# Refining a minibinder against an Aspergillus HeLo domain

A tyrosine stood out among the leucines and glutamines of a largely helical site on the target, a prion-inhibition and propagation HeLo domain-containing protein from Aspergillus. All structures and outcomes here were predicted by computer, and none was tested experimentally.

Target sequence: MSFGFGVGDFLATLQLADDLKKRFAQAPSGFKAISGDVKSLWALLHDLNDVPAEGLSTTQKMELDIIVQRGREVLLEIEHKLSKYNVLAFASSDWKTKAVRAWSRVKWDPAEVDSMRSRITYCLSLWNLVMGKINQYEQYLLLVSLLLRSNIKSDLLRGDHR

Starting binder: DEKKKLEEELKELAKEFFERYKLVEEQSKKLQELVKKFDAEIKSGDGSGPAPTSPDMNELSKQISQSAKELSENIEKLKVVLSQLKEAEKKQ

Backbone model:
Amino acid sequence: MSFGFGVGDFLATLQLADDLKKRFAQAPSGFKAISGDVKSLWALLHDLNDVPAEGLSTTQKMELDIIVQRGREVLLEIEHKLSKYNVLAFASSDWKTKAVRAWSRVKWDPAEVDSMRSRITYCLSLWNLVMGKINQYEQYLLLVSLLLRSNIKSDLLRGDHR
Amino acid sequence: DEKKKLEEELKELAKEFFERYKLVEEQSKKLQELVKKFDAEIKSGDGSGPAPTSPDMNELSKQISQSAKELSENIEKLKVVLSQLKEAEKKQ
Repeated sequence: MSFGFGVGDFLATLQLADDLKKRFAQAPSGFKAISGDVKSLWALLHDLNDVPAEGLSTTQKMELDIIVQRGREVLLEIEHKLSKYNVLAFASSDWKTKAVRAWSRVKWDPAEVDSMRSRITYCLSLWNLVMGKINQYEQYLLLVSLLLRSNIKSDLLRGDHR
Repeated sequence: DEKKKLEEELKELAKEFFERYKLVEEQSKKLQELVKKFDAEIKSGDGSGPAPTSPDMNELSKQISQSAKELSENIEKLKVVLSQLKEAEKKQ
């Protein structure tokens, strides 16, 4: 599962995403949009952990590495801002009271929120690009395999890809 | 003739597959260009430039995901037609 970045850096990014997902799960509805973005980035990073390194092109590996790097950067900025207001993933029996109190103090500049949301969308978009290309190639190989097994002539394959 | 009609359907599905394949490539090129522009704007650090193109990237990303899903659906239809073709050959 290594993609040209250290295993430790990726694991730390997964842990950070896990932590932030837990913190945003306790957020009030006013933070719904960025909370959804963080949850999507969390899901992306966990799906990326399952991508086999074998068969990835150099370009694909580089693109996945960029996703992790940019994802880590935006997650660290979000974590820093939440920690500034002592917003944690509260686990005690009084977690609702603690979360309401902590989140009530959060005062984010809308422009900074928009910037962080755009940076998450960048990661999601690049992920969809990479996975779309992988899926496209896998479906092409499957088509060829099915046509060859059925004794369908290769004329369906000639001239169609240029 | 049932076999002949199934063979024509199979050819049509293959043509549709390659049309959607080309669409995914076109959409991917467009998204890659937007990604490069976005990355360049972030590196500049200049807040006076145009607003990020997040909505355009998000929309195009959804189009790529939908087109990839349609490729998969096309393959499933092709599997069904191939199964039907095998059954028609056995009944002859």

The 92-residue binder laid two helices along the site. Its first helix met that tyrosine, the target's Tyr140, and farther along met the target's Tyr122. Each round made one replacement in the working design, the best binder up to that point.

## Round 1: I75L

Ile75, on the binder's second helix, rested against the target's Gln139, Leu142 and Leu143. With I75L, the predicted interaction suffered. The variant could not be placed reliably on the target. Leucine is the same size but branches farther from the backbone, so shape probably mattered.

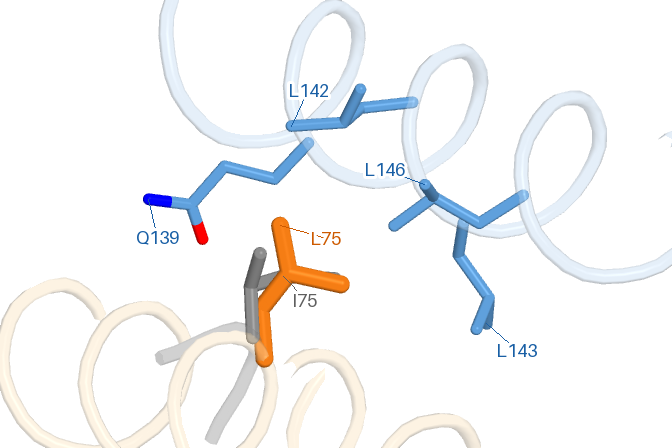
I75L beside the target's Gln139, Leu142, Leu143 and Leu146, with the old side chain gray, the new one orange and target residues blue. These views use one predicted model apiece and draw its polar contacts as dashes; a bond that most other predictions lack is treated as absent in the text.

## Round 2: K11W

Lys11, early in the binder's first helix, touched the target's loop residue Leu156. The K11W variant was predicted to bind about as strongly as the working design and was not kept. Tryptophan met the same leucine, so its large ring apparently added little.

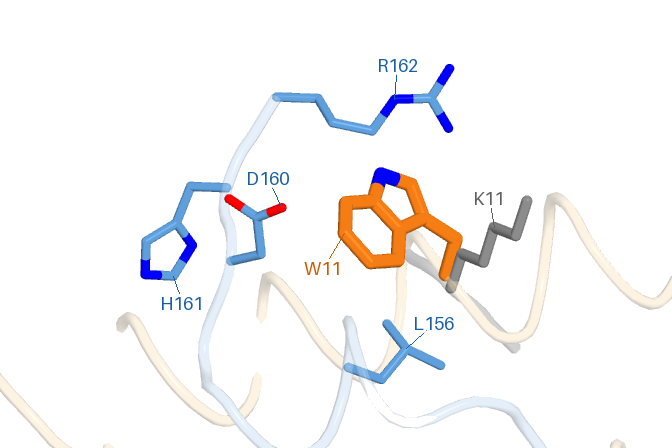
K11W near the target's Leu156, Asp160, His161 and Arg162.

## Round 3: L82V

Leu82, late in the binder's second helix, lay against the target's Leu146. L82V had a roughly neutral influence on modelled binding and was set aside. Valine still reached Leu146, suggesting that a smaller hydrophobic side chain sufficed.

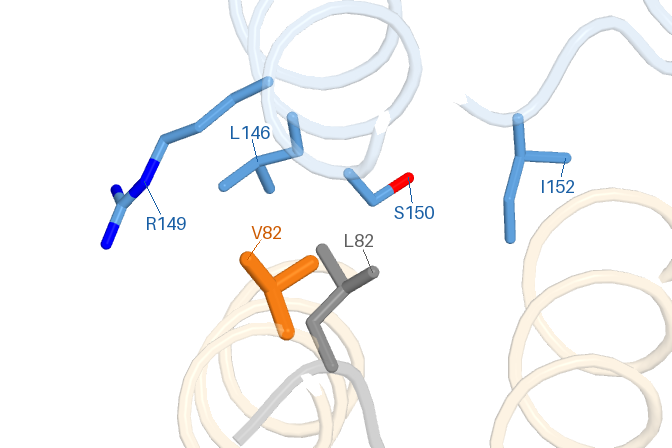
L82V with the target's Leu146, Arg149, Ser150 and Ile152.

## Round 4: F17Q

Phe17, on the binder's first helix, nestled against the target's Gln139, Tyr140 and Leu143. F17Q was predicted to make a far poorer binder than the working design. No dependable binding arrangement emerged. A flexible, polar glutamine probably could not stand in for a flat, nonpolar ring.

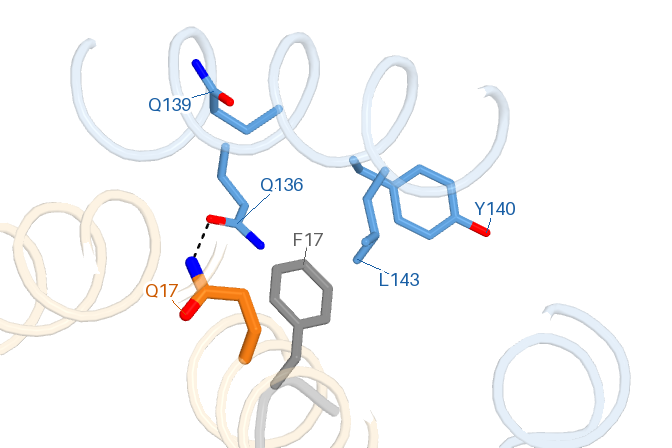
F17Q among the target's Gln136, Gln139, Tyr140 and Leu143.

## Round 5: Q32I

Gln32, on the binder's first helix, only grazed the target's Glu63 and Leu129. The computed interaction suffered with Q32I. The variant's placement was uncertain, and such faint original contacts did not explain the loss.

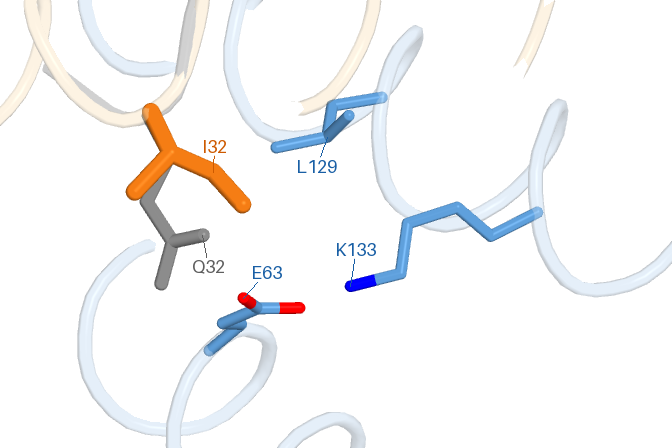
Q32I near the target's Glu63, Leu129 and Lys133.

## Round 6: Y21Q

The binder's Tyr21, one turn beyond Phe17, lay against the target's Gln136 and Tyr140 and formed a backbone hydrogen bond with Gln136. The Y21Q variant was predicted to bind less strongly than the working design. It had no convincing position on the target. Glutamine can form hydrogen bonds too, so the missing aromatic surface was the likelier cause.

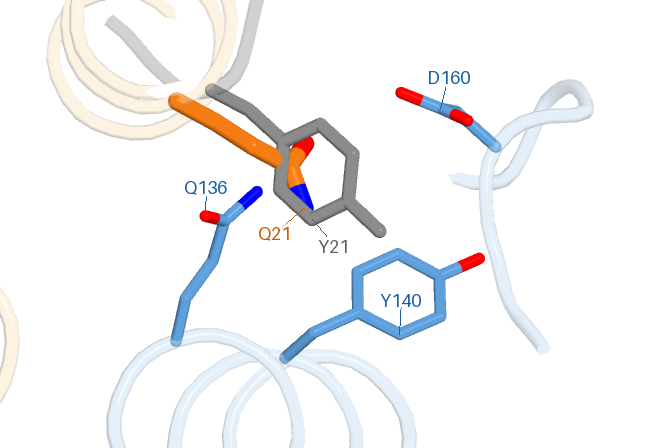
Y21Q beside the target's Gln136, Tyr140 and Asp160.

## Round 7: F17Y

This round returned to the binder's Phe17, in contact with the target's Gln139, Tyr140 and Leu143. F17Y strongly disfavored predicted binding, and the resulting complex was uncertain. Tyrosine adds only a hydroxyl. Together with the glutamine result, this suggested a snug site with little tolerance for polar groups.

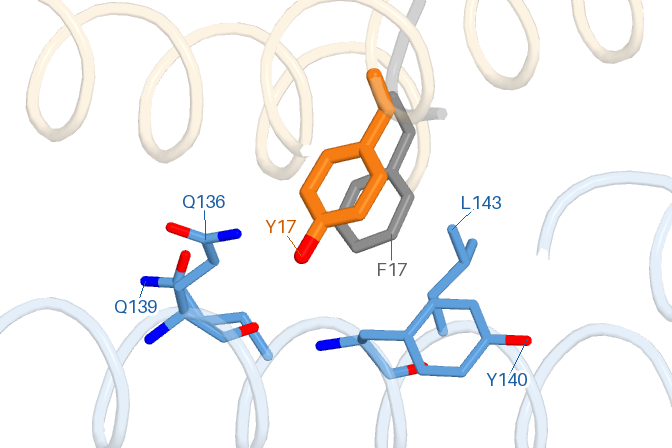
F17Y among the target's Gln136, Gln139, Tyr140 and Leu143.

## Round 8: F18K

The binder's neighboring Phe18 touched the target's Tyr140, Leu143 and Asp160. F18K was expected to give a much poorer binder, and no trustworthy arrangement was found. Lysine might in principle pair with Asp160, but covering the tyrosine and leucine with a nonpolar ring apparently mattered more.

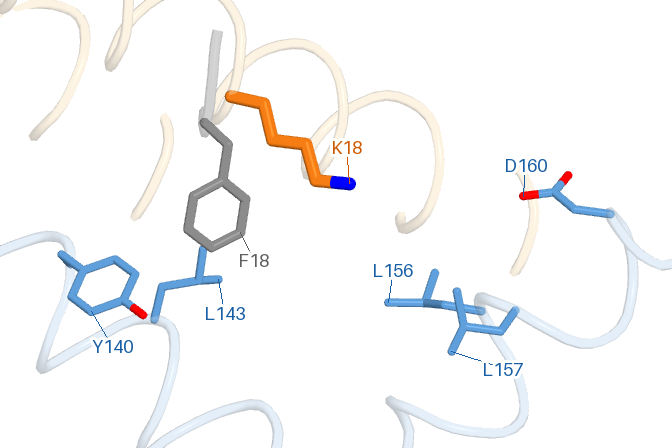
F18K with the target's Tyr140, Leu143, Leu156, Leu157 and Asp160.

## Round 9: I75F

The binder's Ile75 still sat against the target's Gln139, Leu142 and Leu143. With I75F, the modelled interaction suffered, and the binder's position became doubtful. As with leucine, hydrophobicity was not enough, perhaps because both side chains carry their bulk farther from the backbone.

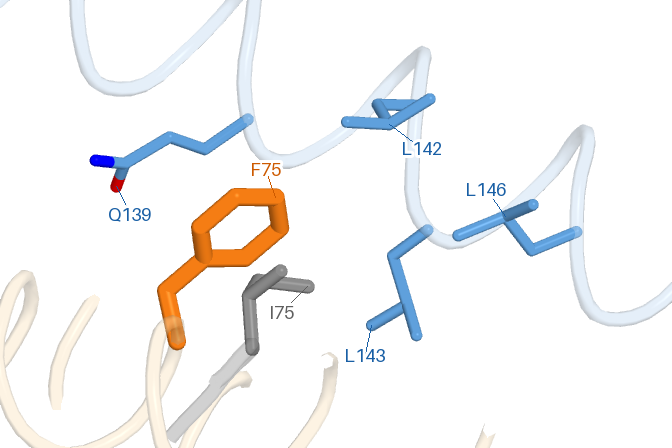
I75F beside the target's Gln139, Leu142, Leu143 and Leu146.

## Round 10: S72L

Ser72, on the binder's second helix, brushed the target's Asn135 and Gln139. The S72L variant was predicted to bind far less strongly than the working design. It could not be positioned with confidence. Leucine may have crowded these polar neighbors, so a faint contact need not mean spare room.

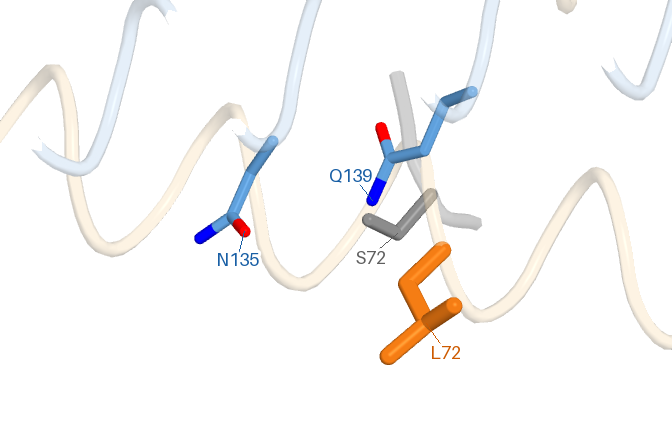
S72L near the target's Asn135 and Gln139.

## Round 11: V35L

Val35, on the binder's first helix, touched the target's Tyr122. V35L strongly favored predicted binding, and the variant became the working design. Leucine kept Tyr122 and also reached the target's Ser125 and Leu126, while the binder's Gln32 settled against the target's Leu129. The longer side chain probably filled hydrophobic space that valine had left open.

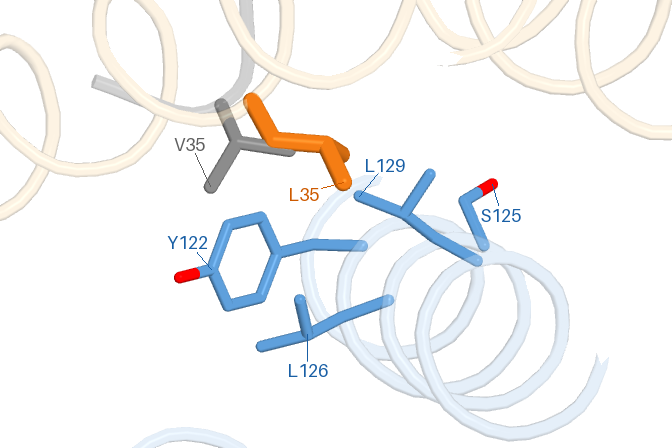
V35L with the target's Tyr122, Ser125, Leu126 and Leu129.

## Round 12: S54A

Ser54, at the start of the binder's second helix, hydrogen-bonded to the target's Ser118 and touched its Thr121. S54A was predicted to make a better binder and was carried forward with V35L.

Alanine rested against Ser118 without the hydrogen bond. The binder's connecting loop gained contacts with the target's Ala111, Asp114 and Ser115, and the binder's Lys43 moved away from the similarly charged Arg70 of the target. Alanine may have allowed closer seating, though the contacts did not single out a cause.

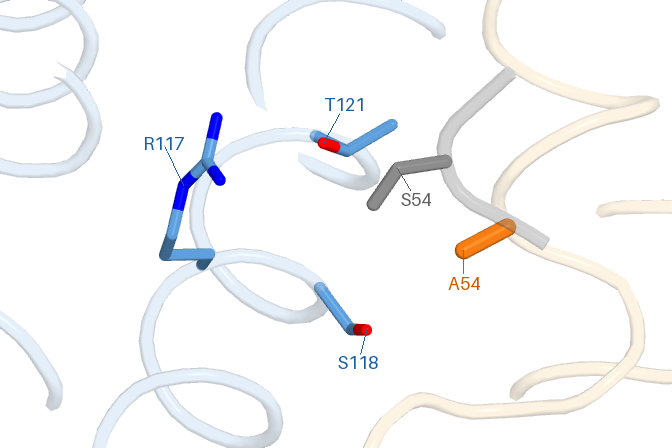
S54A beside the target's Arg117, Ser118 and Thr121.

## Round 13: A68L

Ala68, midway along the binder's second helix, touched the target's Asn135 and formed a backbone hydrogen bond with it. The predicted interaction benefited from A68L, which joined V35L and S54A in the working design.

Leucine lay instead against the target's Gly132 and Gln136. The binder's Lys15 and Phe18 gained contact with the target's Leu156, while its connecting loop lost some contacts. Glycine has no side chain, so it probably left a hollow that leucine could fill.

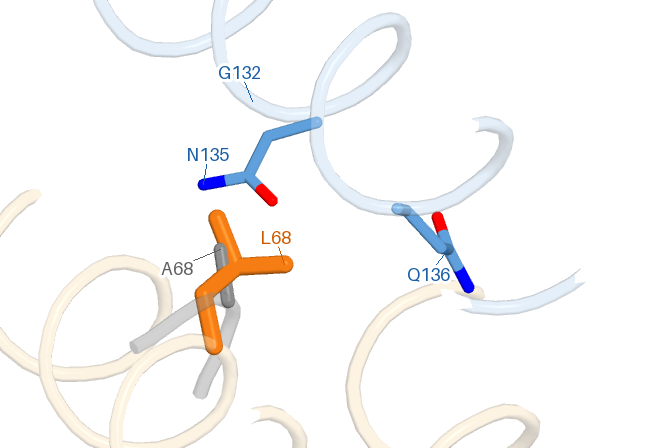
A68L with the target's Gly132, Asn135 and Gln136.

## Round 14: I75V

The binder's Ile75 now touched the target's Leu142 and Leu143. The I75V variant was predicted to bind about as strongly as the working design and was not adopted. Valine retained only Leu142. Unlike leucine and phenylalanine, it shares isoleucine's branch next to the backbone, which may be what this position needed, although those two were tried in an earlier design.

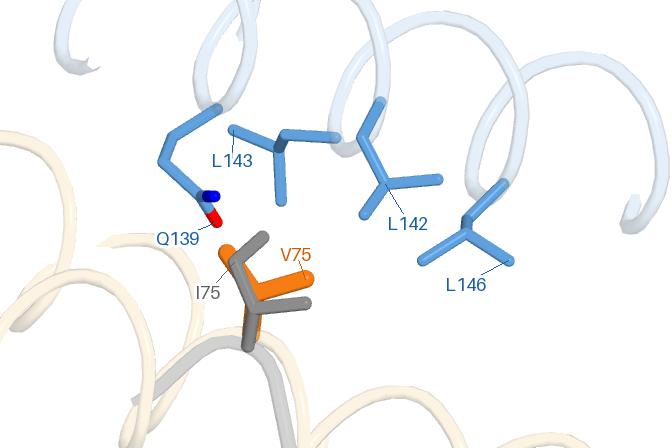
I75V beside the target's Gln139, Leu142, Leu143 and Leu146.

## Round 15: E25N

Glu25, on the binder's first helix, made glancing contact with the target's Gln136, His161 and Arg162. E25N was roughly neutral for computed binding and was left out. Asparagine formed a hydrogen bond to Gln136, but such a bond may gain little when it merely replaces bonds to water.

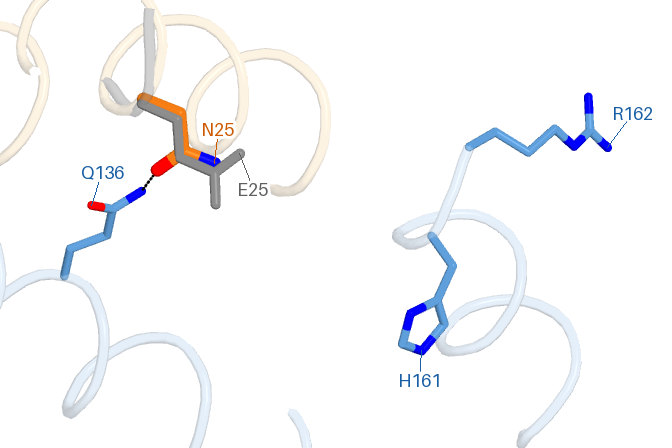
E25N near the target's Gln136, His161 and Arg162.

## Round 16: A14D

Ala14, on the binder's first helix, now lay in light contact with the target's Leu147 and Leu156. A14D was predicted to give a far poorer binder and was discarded. The binder shifted, with aspartate touching the target's Leu157 and hydrogen-bonding to its Tyr140 and the backbone of its Arg158. A charge among leucines was probably costly, and the new bonds did not compensate.

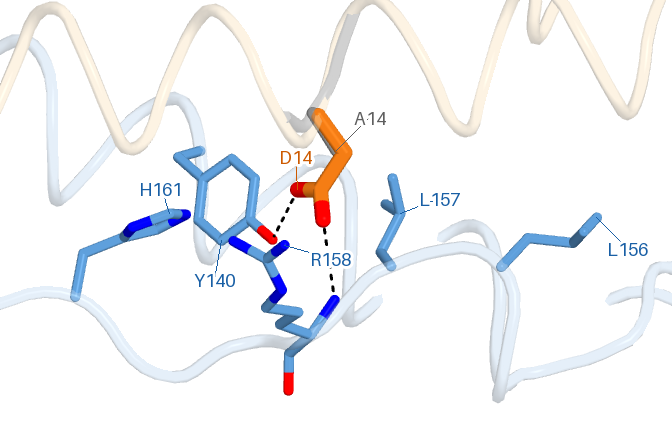
A14D with the target's Tyr140, Leu156, Leu157, Arg158 and His161, the old binder being overlaid on the new pose.

## The resulting design

The best design combined V35L, S54A and A68L. It was predicted to bind far better than the starting binder, with a confidently modelled interface.

Final binder: DEKKKLEEELKELAKEFFERYKLVEEQSKKLQELLKKFDAEIKSGDGSGPAPTAPDMNELSKQISQSLKELSENIEKLKVVLSQLKEAEKKQ

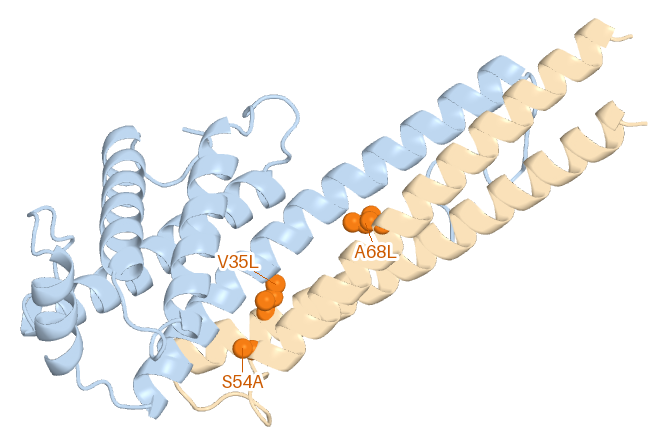
The final complex, with the target pale blue, the binder pale orange and side chains differing from the start shown as orange spheres.

## What this target wants from a binder

The predictions favored an aromatic cluster around the target's Tyr140 and Leu143, supplied by the binder's Phe17, Phe18 and Tyr21. They also favored leucine at binder position 35 against the target's Tyr122 and Leu126, leucine at 68 over the target's Gly132, and alanine at 54 beside the target's Ser118. Binder position 75 suited isoleucine or valine, while 11, 25 and 82 tolerated the replacements tried.

The binder's Phe38 and Met57 also flanked the target's Tyr122, and its Asp39 formed a salt bridge with the target's Arg70, but none of these was varied.

In the binder, the predictions argued against glutamine or lysine in the aromatic cluster, even an added hydroxyl at 17, a negative charge at 14, leucine at 72, isoleucine at 32, and leucine or phenylalanine at 75. Overall, they favored well-fitted nonpolar side chains over additional hydrogen bonds.